The starting design is a 114-residue nanobody, modelled against an HNH endonuclease from Xanthomonadaceae. Every structure and outcome here comes from prediction, and nothing has been measured at the bench.

Target sequence: MSLDLALEISRDYKKQAFLRDEGRCRYCGLDFLHSLSAFWSYTADHIVAKSVGGRDILDNVVISCKACNEALCRAGHLLTFEDRLNYIASREADRTPIYQAWCDVLGRGG

Starting nanobody: DVQLQESGGGLVQAGGSLRLSCAASGSLLDMVKVGWWRQAPGKEREFVARIDSDGFRLLADSVKGRFTISIDSAENTLALQMNRLKPEDTAVYYCFALGYGTYWGQGTQVTVSS

Backbone model:
């Protein structure tokens, strides 16, 4: 069976989102093509959740890593991309110092 | 500590352009993320754009296609080129950097008149 990725993309708004978002988490920038493990961690995040009327359309979906998706789900009330982006950026500020410290400990450039 | 100082703000007509600069006392290229936030009167601060340590640029949807973010490594400055400005871009713009700490500039006012 041959894979026709172009045809699959034309039929699947989530794959269209992956292409639009350049294979990166739209919130934190995680590169899903850095490794196979990273690739398996991507998800499609509905900006307006389906439970409150969000639609399965390209304009309501961004590509997100599971960590960002879970954080946004726990926060609960963020119904715009900008509010969701601001929330994640705030969480990144809290976690960046310990990330940098671990890079130093393990001999990796930050 | 890293110290950040913005410049280049001002008053501009809708459709116009401005270039903001952020001078840093420590190496911007050594930061995990560097970028810009803004705060309009009566609103919460919102993300505008950033550059990650691997060079990936992330822009808010409201400015994508109009704003460009860059680092001048020789001058150790972060720039925000703002084109096709709209009244809703009116805000105080803050430079930020993330590393061993979170560092903010004092802000520069951008006002876009209709």
């Amino acid at each position: 069976m041959s894979l026709d990725l172009a045809l699959e993309i034309s039929r699947d708004y989530k794959k269209q989102a992956f292409l639009r978002d350049e294979g990166r988490c739209r919130y934190c920038g995680l590169d899903f093509l850095h490794s196979l493990s990273a690739f398996w961690s991507y998800t499609a995040d509905h900006i307006v959740a389906k439970s409150v009327g969000g639609r399965d359309i390209l304009d309501n979906v961004v590509i997100s890593c599971k960590a960002c998706n879970e954080a946004l789900c726990r926060a609960g009330h963020l119904l715009t991309f900008e509010d969701r982006l601001n929330y994640i950026a705030s969480r990144e500020a809290d976690r960046t110092p310990i990330y940098q410290a671990w890079c130093d400990v393990l001999g990796r450039g930050g | 500590d890293v110290q950040l100082q913005e410049s280049g703000g001002g008053l501009v007509q809708a459709g116009g352009s401005l270039r903001l600069s952020c001078a840093a006392s420590g190496s911007l290229l050594d930061m995990v993320k560097v970028g810009w936030w803004r705060q309009a009167p009566g609103k919460e601060r919102e993300f505008v754009a950033r550059i990650d340590s691997d060079g990936f640029r992330l822009l808010a949807d409201s400015v994508k296609g109009r704003f460009t973010i860059s680092i001048d490594s020789a001058e150790n400055t972060l720039a925000l080129q703002m084109n096709r400005l709209k009244p809703e871009d009116t805000a105080v713009y803050y430079c930020f950097a993330l590393g061993y700490g979170t560092y903010w500039g004092q802000g520069t006012q951008v006002t876009v008149s209709s």

Numbering is sequential along each chain, rather than by an antibody scheme. The nanobody lies along a helical stretch of the target, from Phe81 to Asp104, and reaches a loop running from Arg24 to Gly29. Its CDR1 and CDR3 meet the helical surface, where Lys33 forms a salt bridge with target Glu92, Leu98 rests on target Ala93 and Thr96, and Tyr100 hydrogen-bonds to target Asp104. CDR2 covers the loop, with Asp54 pairing with target Arg24, while Arg50 links the loop's backbone to target Glu92. Framework residues, including Trp37, Phe47 and Asp61, extend the interface.

Each step mutates the nanobody and compares the result with the reference, the best design so far.

## Step 1: positions 52, 56 and 98

Asp52 to Glu, Phe56 to Trp and Leu98 to Tyr are together computed to be favorable. Tyr98 keeps leucine's contacts with target Ala93 and Thr96 and also reaches Glu92, plausibly because its ring covers more of the helix. Glu52 still only grazes the target loop, and Trp56 has the same partners as phenylalanine, target Arg24 and Gly29. Framework packing spreads, although binder Asp54 now lies near the like charge of target Asp31. Credit cannot be divided among the mutations, and all three enter the new reference.

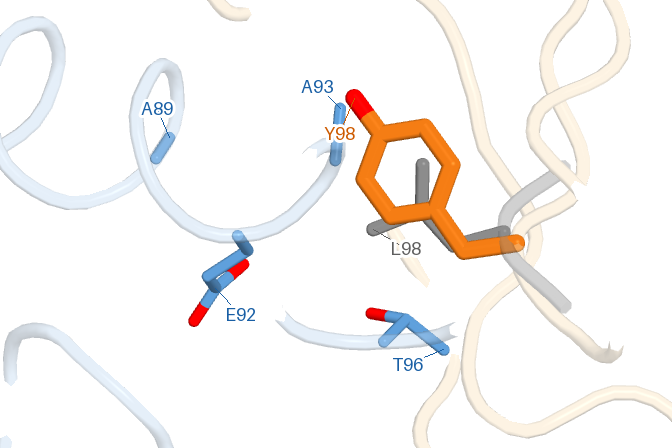
Leu98 to Tyr near target Glu92, Ala93 and Thr96, with the old side chain gray, the new one orange and the target's residues blue. Here and below, any dashes link polar atoms that lie close in one sampled model; the text goes by what most predictions agree on, which may be fewer bonds.

## Step 2: positions 56, 57 and 98

With Trp56 to Tyr, Arg57 to Lys and Tyr98 to Ser, the modelled interaction gets weaker. The variant has no reliable placement, so its contacts cannot be read. Arg57 had no lasting target partner, whereas both aromatic residues did. Serine is probably too small to replace the ring at 98, but the reference stays without any one cause being isolated.

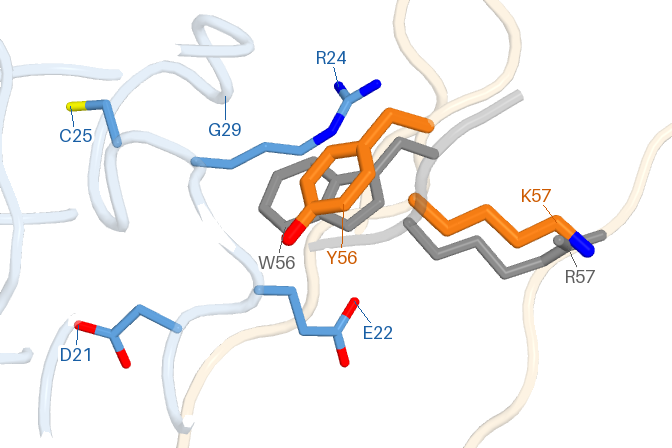
Trp56 to Tyr and Arg57 to Lys, shown with target Arg24, Cys25 and Gly29.

## Step 3: positions 54, 98, 100 and 101

Asp54 to Ile, Tyr98 to Trp, Tyr100 to Val and Gly101 to Ser are predicted to be strongly deleterious as a set. No convincing complex emerges. Valine cannot reproduce Tyr100's hydrogen bond to target Asp104, isoleucine cannot pair with target Arg24, and tryptophan may fit poorly against the helix. Any of these could contribute.

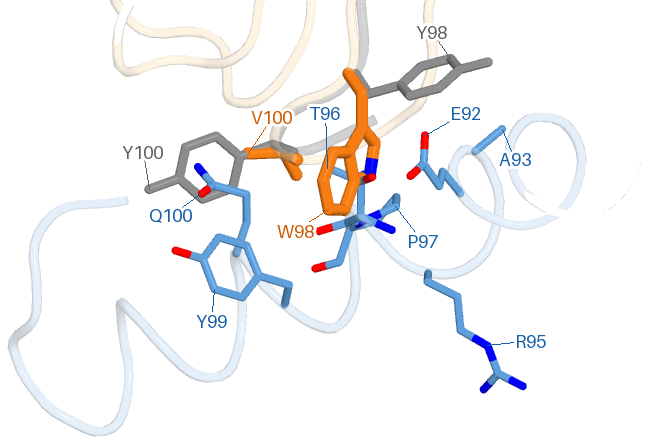
Tyr98 to Trp and Tyr100 to Val near target Glu92, Thr96 and Gln100, with the variant overlaid on the reference pose.

## Step 4: position 102

Thr102 to Arg is disfavored by the calculation. Threonine lies against target Ala93 and Pro97. Arginine keeps Ala93 and gains a salt bridge with target Asp94, but leaves Pro97, while binder Tyr98 loses touch with target Glu92. The lost packing may outweigh the ion pair, since exposed charges are already well stabilized by water. The reference keeps threonine.

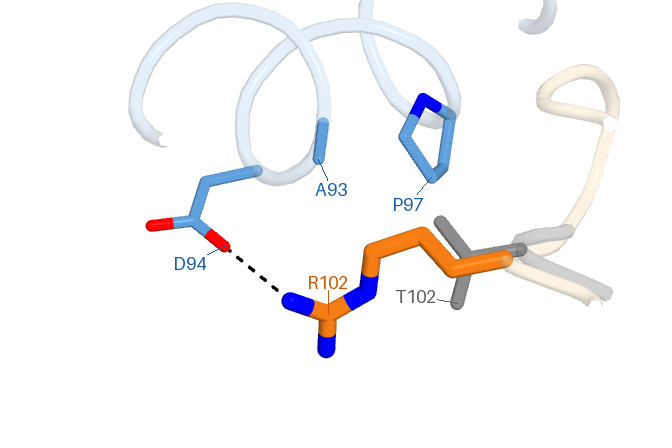
Thr102 to Arg beside target Ala93, Asp94 and Pro97.

## Step 5: positions 53, 56, 57 and 98

The calculation heavily disfavors the combination of Ser53 to Asp, Trp56 to Phe, Arg57 to Lys and Tyr98 to Asp. The nanobody's position becomes uncertain. Aspartate at 98 is a reasonable suspect, because it replaces a packing ring with a negative charge where that ring met target Glu92. Neither Ser53 nor Arg57 had a stable contact to lose.

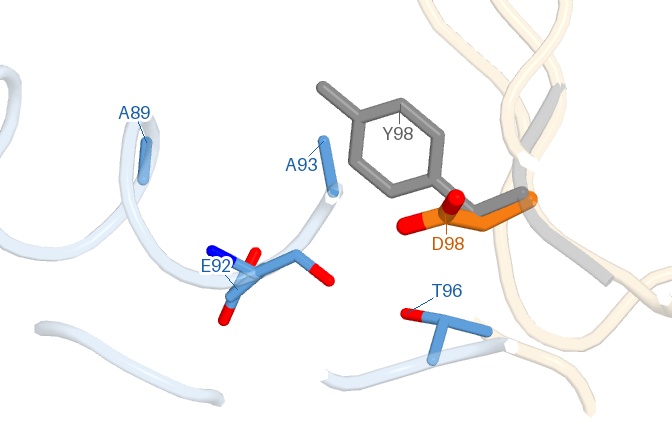
Tyr98 to Asp near target Glu92, Ala93 and Thr96, with the variant overlaid on the reference pose.

## Step 6: positions 32, 52, 56 and 102

Val32 to Asn, Glu52 to Asp, Trp56 to Phe and Thr102 to Arg are jointly predicted to be beneficial. Asn32 keeps target Thr96 but trades valine's packing on Tyr99 and Gln100 for a hydrogen bond to the backbone of target Gly110. Positions 52 and 56 regain their starting residues with little change in contacts. Arg102 now pairs with target Asp94 while retaining both Ala93 and Pro97.

Elsewhere, binder Asp54 is no longer close to target Asp31, and the binder loses Arg50's bond to target Tyr27 and Tyr98's contact with target Glu92. All four mutations are carried forward. Arg102 was unfavorable alone, so either its effect depends on context or the other changes compensate for it.

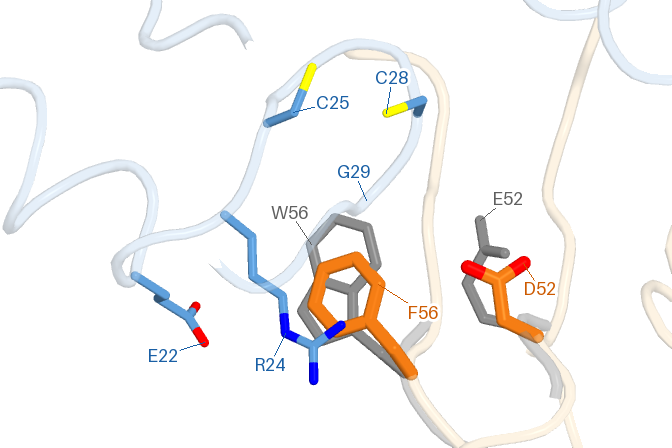
Trp56 to Phe and Glu52 to Asp beside target Arg24, Cys28 and Gly29.

## Step 7: position 33

Lys33 to Asn is computed to be highly unfavorable. In the reference, lysine lies against target Glu92, and without it the model finds no dependable pose. Asparagine is shorter and neutral, so the loss probably reflects reach, charge or both. Because this is a single mutation, the sensitivity can be assigned to position 33.

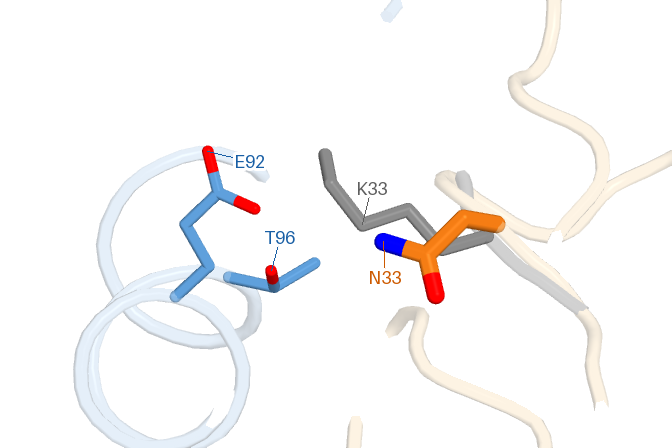
Lys33 to Asn near target Glu92 and Thr96, with the variant overlaid on the reference pose.

## Step 8: positions 32, 98, 100 and 102

After Asn32 to Val, Tyr98 to Val, Tyr100 to Trp and Arg102 to Thr, the modelled interaction gets much weaker. The binding arrangement is unresolved. Val32 and Thr102 both belonged to earlier references with defined poses, which turns suspicion toward the replaced tyrosines. Valine offers less surface at 98, and tryptophan lacks the hydroxyl that could bond to target Asp104.

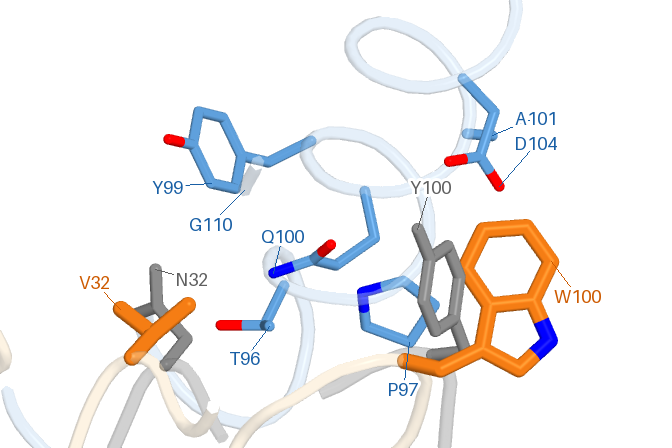
Tyr100 to Trp and Asn32 to Val, shown with target Thr96, Gln100, Asp104 and Gly110.

## Step 9: positions 52, 54, 98 and 102

Asp52 to Arg, Asp54 to Lys, Tyr98 to Gln and Arg102 to His are strongly disfavored by the calculation. There is no trustworthy pose to inspect. The two charge reversals may make CDR2 repel target Arg24, while CDR3 gives up an aromatic ring and the arginine that paired with target Asp94.

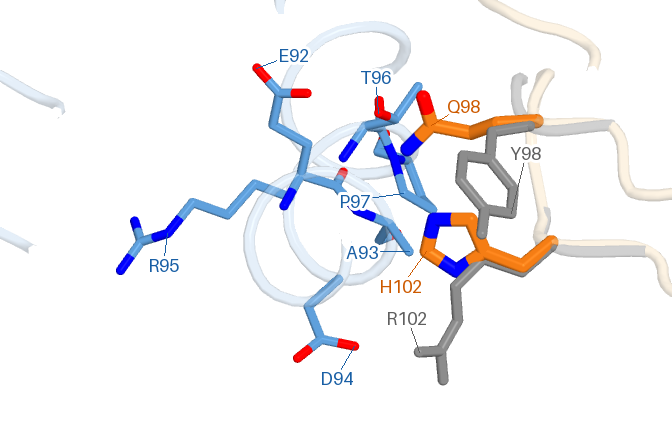
Arg102 to His and Tyr98 to Gln near target Ala93, Asp94 and Thr96, with the variant overlaid on the reference pose.

## Step 10: position 54

Asp54 to Ser is favored by the calculation. The salt bridge with target Arg24 disappears, and serine finds no regular partner. Binder Tyr98 regains target Glu92, while binder Leu59 loses its backbone hydrogen bond to target Arg26. These contacts do not clearly explain the gain, but they show that this salt bridge is dispensable. Ser54 joins the reference.

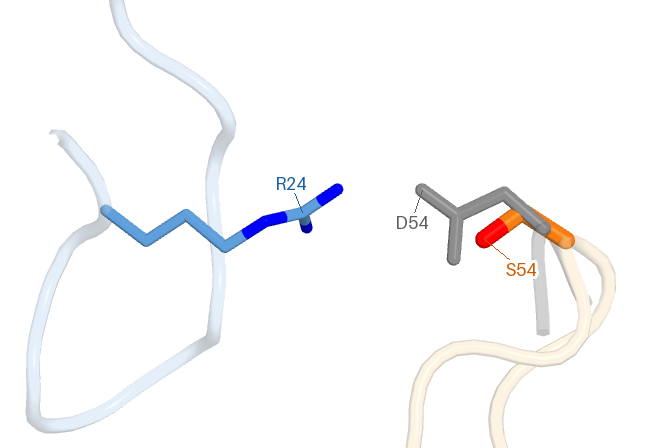
Asp54 to Ser beside target Arg24.

## Step 11: position 101

Gly101 to His is predicted to be neutral. Glycine only brushes target Pro97, and histidine makes no persistent contact, suggesting that the added side chain has little to engage. Binder Tyr98 loses target Glu92 without an evident penalty, so that contact alone does not decide outcomes. Glycine stays.

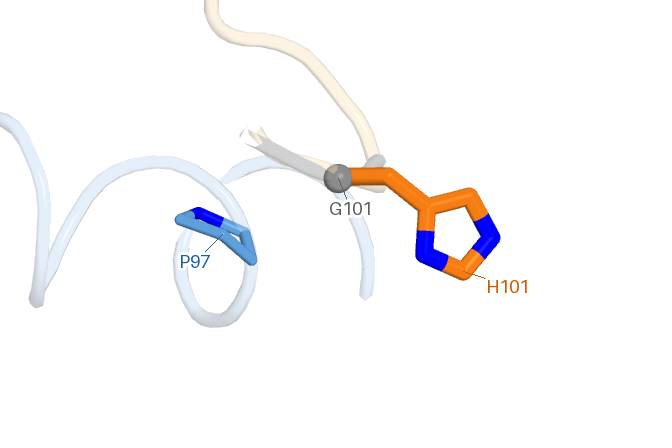
Gly101 to His near target Pro97.

## Step 12: position 33

With Lys33 to Phe, the modelled interaction gets far weaker. The ring packs against target Glu92 and adds Thr96, but binder Asn32 loses its bond to target Gly110, and Tyr98 parts from target Glu92. Phenylalanine, like asparagine, removes the positive charge next to a glutamate. That shared loss suggests charge matters here more than added surface.

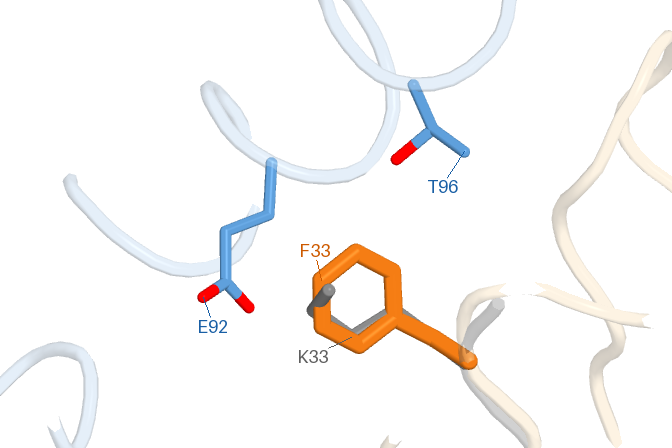
Lys33 to Phe beside target Glu92 and Thr96.

## Step 13: positions 32, 98, 99 and 100

Together, Asn32 to Ser, Tyr98 to Val, Gly99 to Leu and Tyr100 to His are computed to be very unfavorable. The nanobody does not settle into a clear position. Three contacting side chains shrink, and leucine adds bulk where glycine skimmed target Thr96, Pro97 and Gln100. Both lost packing and crowding are possible.

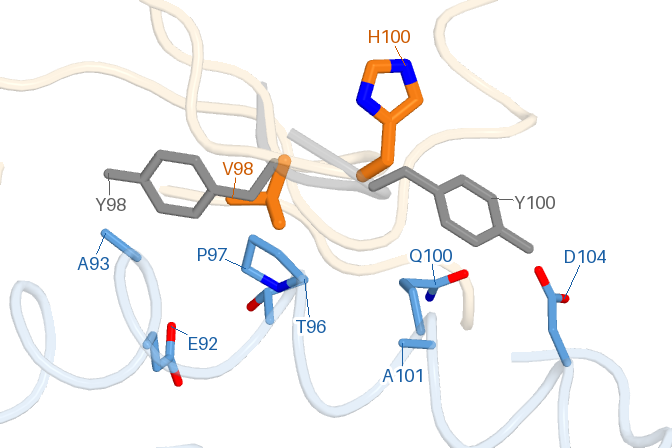
Tyr100 to His and Tyr98 to Val near target Ala93, Thr96, Gln100 and Asp104, with the variant overlaid on the reference pose.

## Step 14: positions 32, 33 and 53

Asn32 to Met, Lys33 to Arg and Ser53 to Arg are predicted to be deleterious in combination. Met32 gives up the bond to target Gly110 but packs along Thr96, Tyr99, Gln100 and Cys103. Arg33 forms a salt bridge with target Glu92, and Arg53 bonds to the backbone of target Gly109, although Tyr98 loses target Glu92. The new contacts look attractive and leave the decline unexplained. The reference is unchanged.

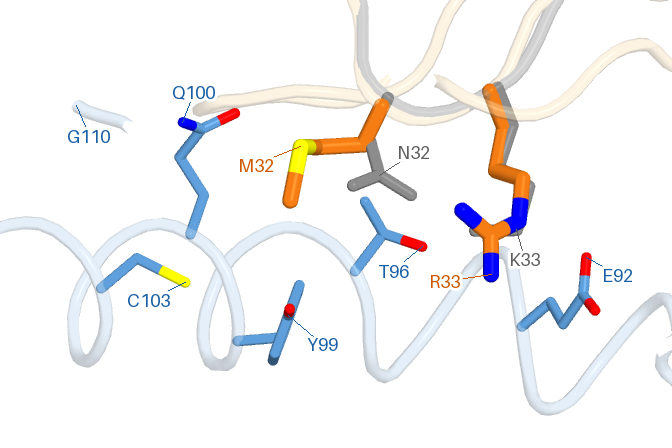
Asn32 to Met and Lys33 to Arg, shown with target Glu92, Thr96, Tyr99, Gln100 and Cys103.

## Step 15: position 56

Phe56 to Trp is computed to be unfavorable. Both rings rest on target Arg24 and Gly29, and binder Asp61 even gains a backbone hydrogen bond to target Glu82, so the contacts supply no reason. The isolated preference for phenylalanine suggests that tryptophan may have been a passenger in step 1, and that removing it may have helped in step 6.

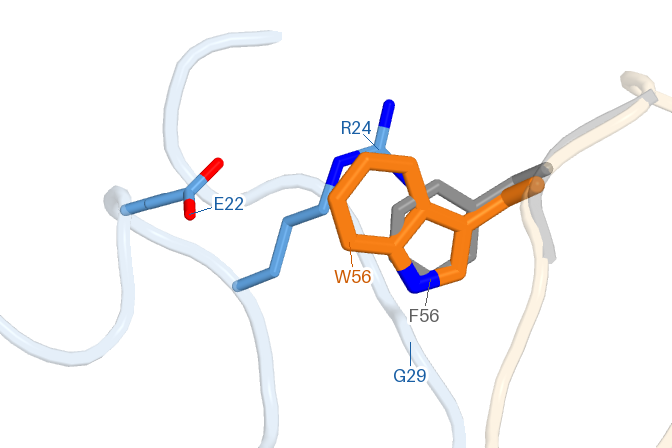
Phe56 to Trp near target Glu22, Arg24 and Gly29.

## Step 16: positions 33, 98 and 100

Lys33 to Arg, Tyr98 to Val and Tyr100 to Trp make the modelled interaction much weaker. No well-defined pose remains. Arg33 was compatible with one in step 14, whereas Val98 and Trp100 also appeared together in step 8. This points toward the CDR3 pair without separating its members.

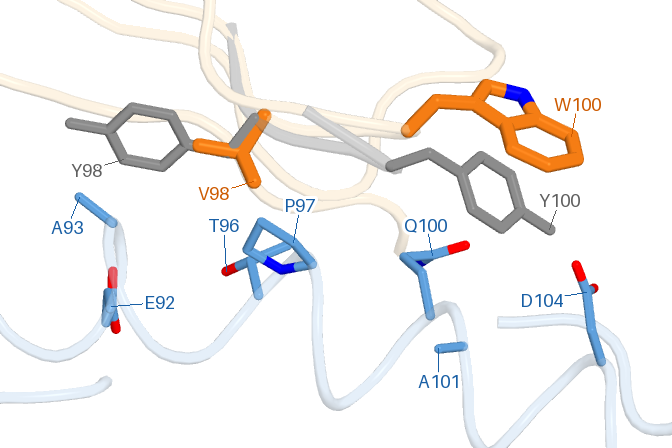
Tyr100 to Trp and Tyr98 to Val near target Glu92, Thr96, Gln100 and Asp104, with the variant overlaid on the reference pose.

## Step 17: positions 53, 98 and 99

Ser53 to Ala, Tyr98 to Thr and Gly99 to Phe are predicted to be severely deleterious. The nanobody shifts on the target. Thr98 holds none of tyrosine's contacts, Phe99 only grazes the helix, and Ala53 loses serine's light touch on target Gly110. Binder Asn32 moves its hydrogen bond from target Gly110 to Thr96, and Lys33 exchanges packing for a salt bridge with target Glu92. The rearranged polar contacts apparently cannot make up for the lost packing.

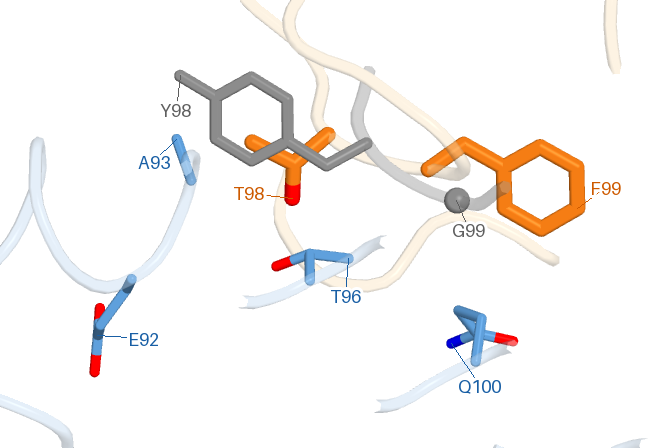
Tyr98 to Thr and Gly99 to Phe near target Glu92, Ala93, Thr96 and Gln100.

## Step 18: positions 53, 98 and 100

The calculation strongly disfavors Ser53 to Lys with Tyr98 to Arg and Tyr100 to Val. The model cannot place this variant with confidence. Arginine at 98 might seem a good partner for target Glu92, but both CDR3 tyrosine rings are removed, and any charge attraction appears insufficient to compensate.

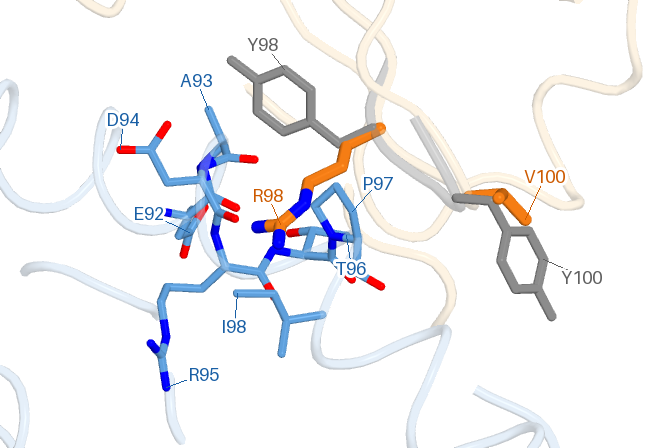
Tyr98 to Arg and Tyr100 to Val near target Glu92, Ala93 and Thr96, with the variant overlaid on the reference pose.

## Step 19: positions 99, 100 and 102

Gly99 to Ser, Tyr100 to Phe and Arg102 to Lys leave the modelled interaction essentially unchanged. Ser99 skims the same surface as glycine. Phe100 loses the hydrogen bond to target Asp104 but still packs against it and Gln100, and adds Ala101. Lys102 keeps the salt bridge with target Asp94 while leaving Pro97. This suggests that the ring at 100 matters more than its hydroxyl, although opposing effects could cancel. The reference is retained.

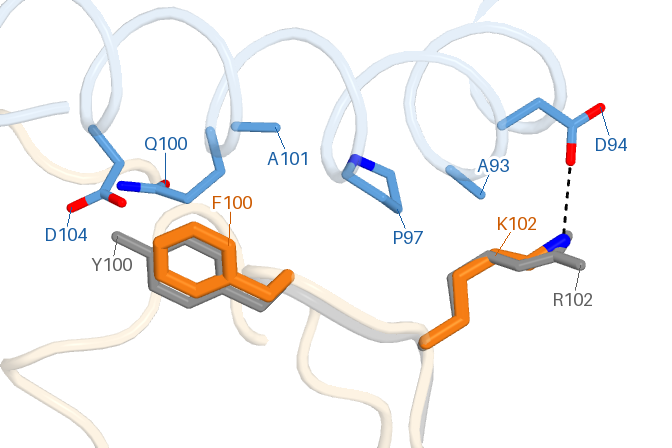
Tyr100 to Phe and Arg102 to Lys beside target Asp94, Pro97, Gln100 and Asp104.

## The resulting design

The best design is the reference from step 10. It differs from the start by Val32 to Asn, Asp54 to Ser, Leu98 to Tyr and Thr102 to Arg. Its predicted interaction is far better than the starting one, though confidence in the interface is only moderate.

Final nanobody: DVQLQESGGGLVQAGGSLRLSCAASGSLLDMNKVGWWRQAPGKEREFVARIDSSGFRLLADSVKGRFTISIDSAENTLALQMNRLKPEDTAVYYCFAYGYGRYWGQGTQVTVSS

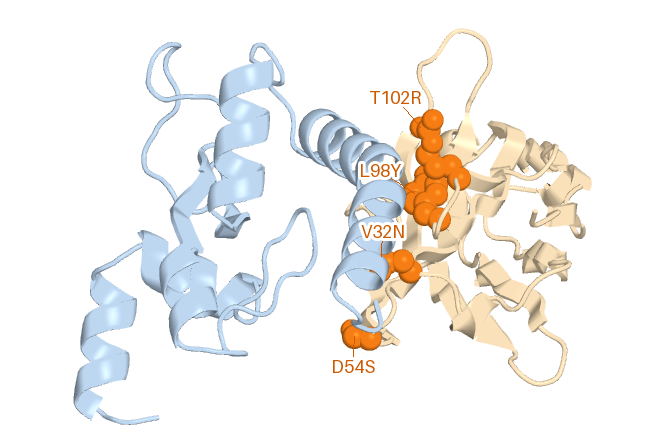
The whole final complex, with the target pale blue, the nanobody pale orange and the side chains that differ from the start as orange spheres.

## What the target wants

Along the target's helical surface, the predictions favor lysine at binder position 33, next to target Glu92, and tyrosine at 98, across Glu92, Ala93 and Thr96. Position 100 suits tyrosine, or apparently phenylalanine, against target Gln100 and Asp104. The evidence for 33 comes from single mutations, while that for 98 and 100 comes from combinations. Asn32, bonding to target Gly110, and a positive residue at 102, pairing with target Asp94, fit the best-performing designs, though neither is shown to help alone.

At the target loop, the predictions prefer phenylalanine to tryptophan at binder position 56, and serine to aspartate at 54. Binder Trp37, Phe47, Arg50 and Asp61 also carry the interface but were never varied.

The calculations argue against neutral replacements for Lys33, against combinations that replace Tyr98, and probably against bulky residues at 99. They also caution against choosing a mutation just for a salt bridge, since adding one can weaken the modelled interaction and removing one can strengthen it.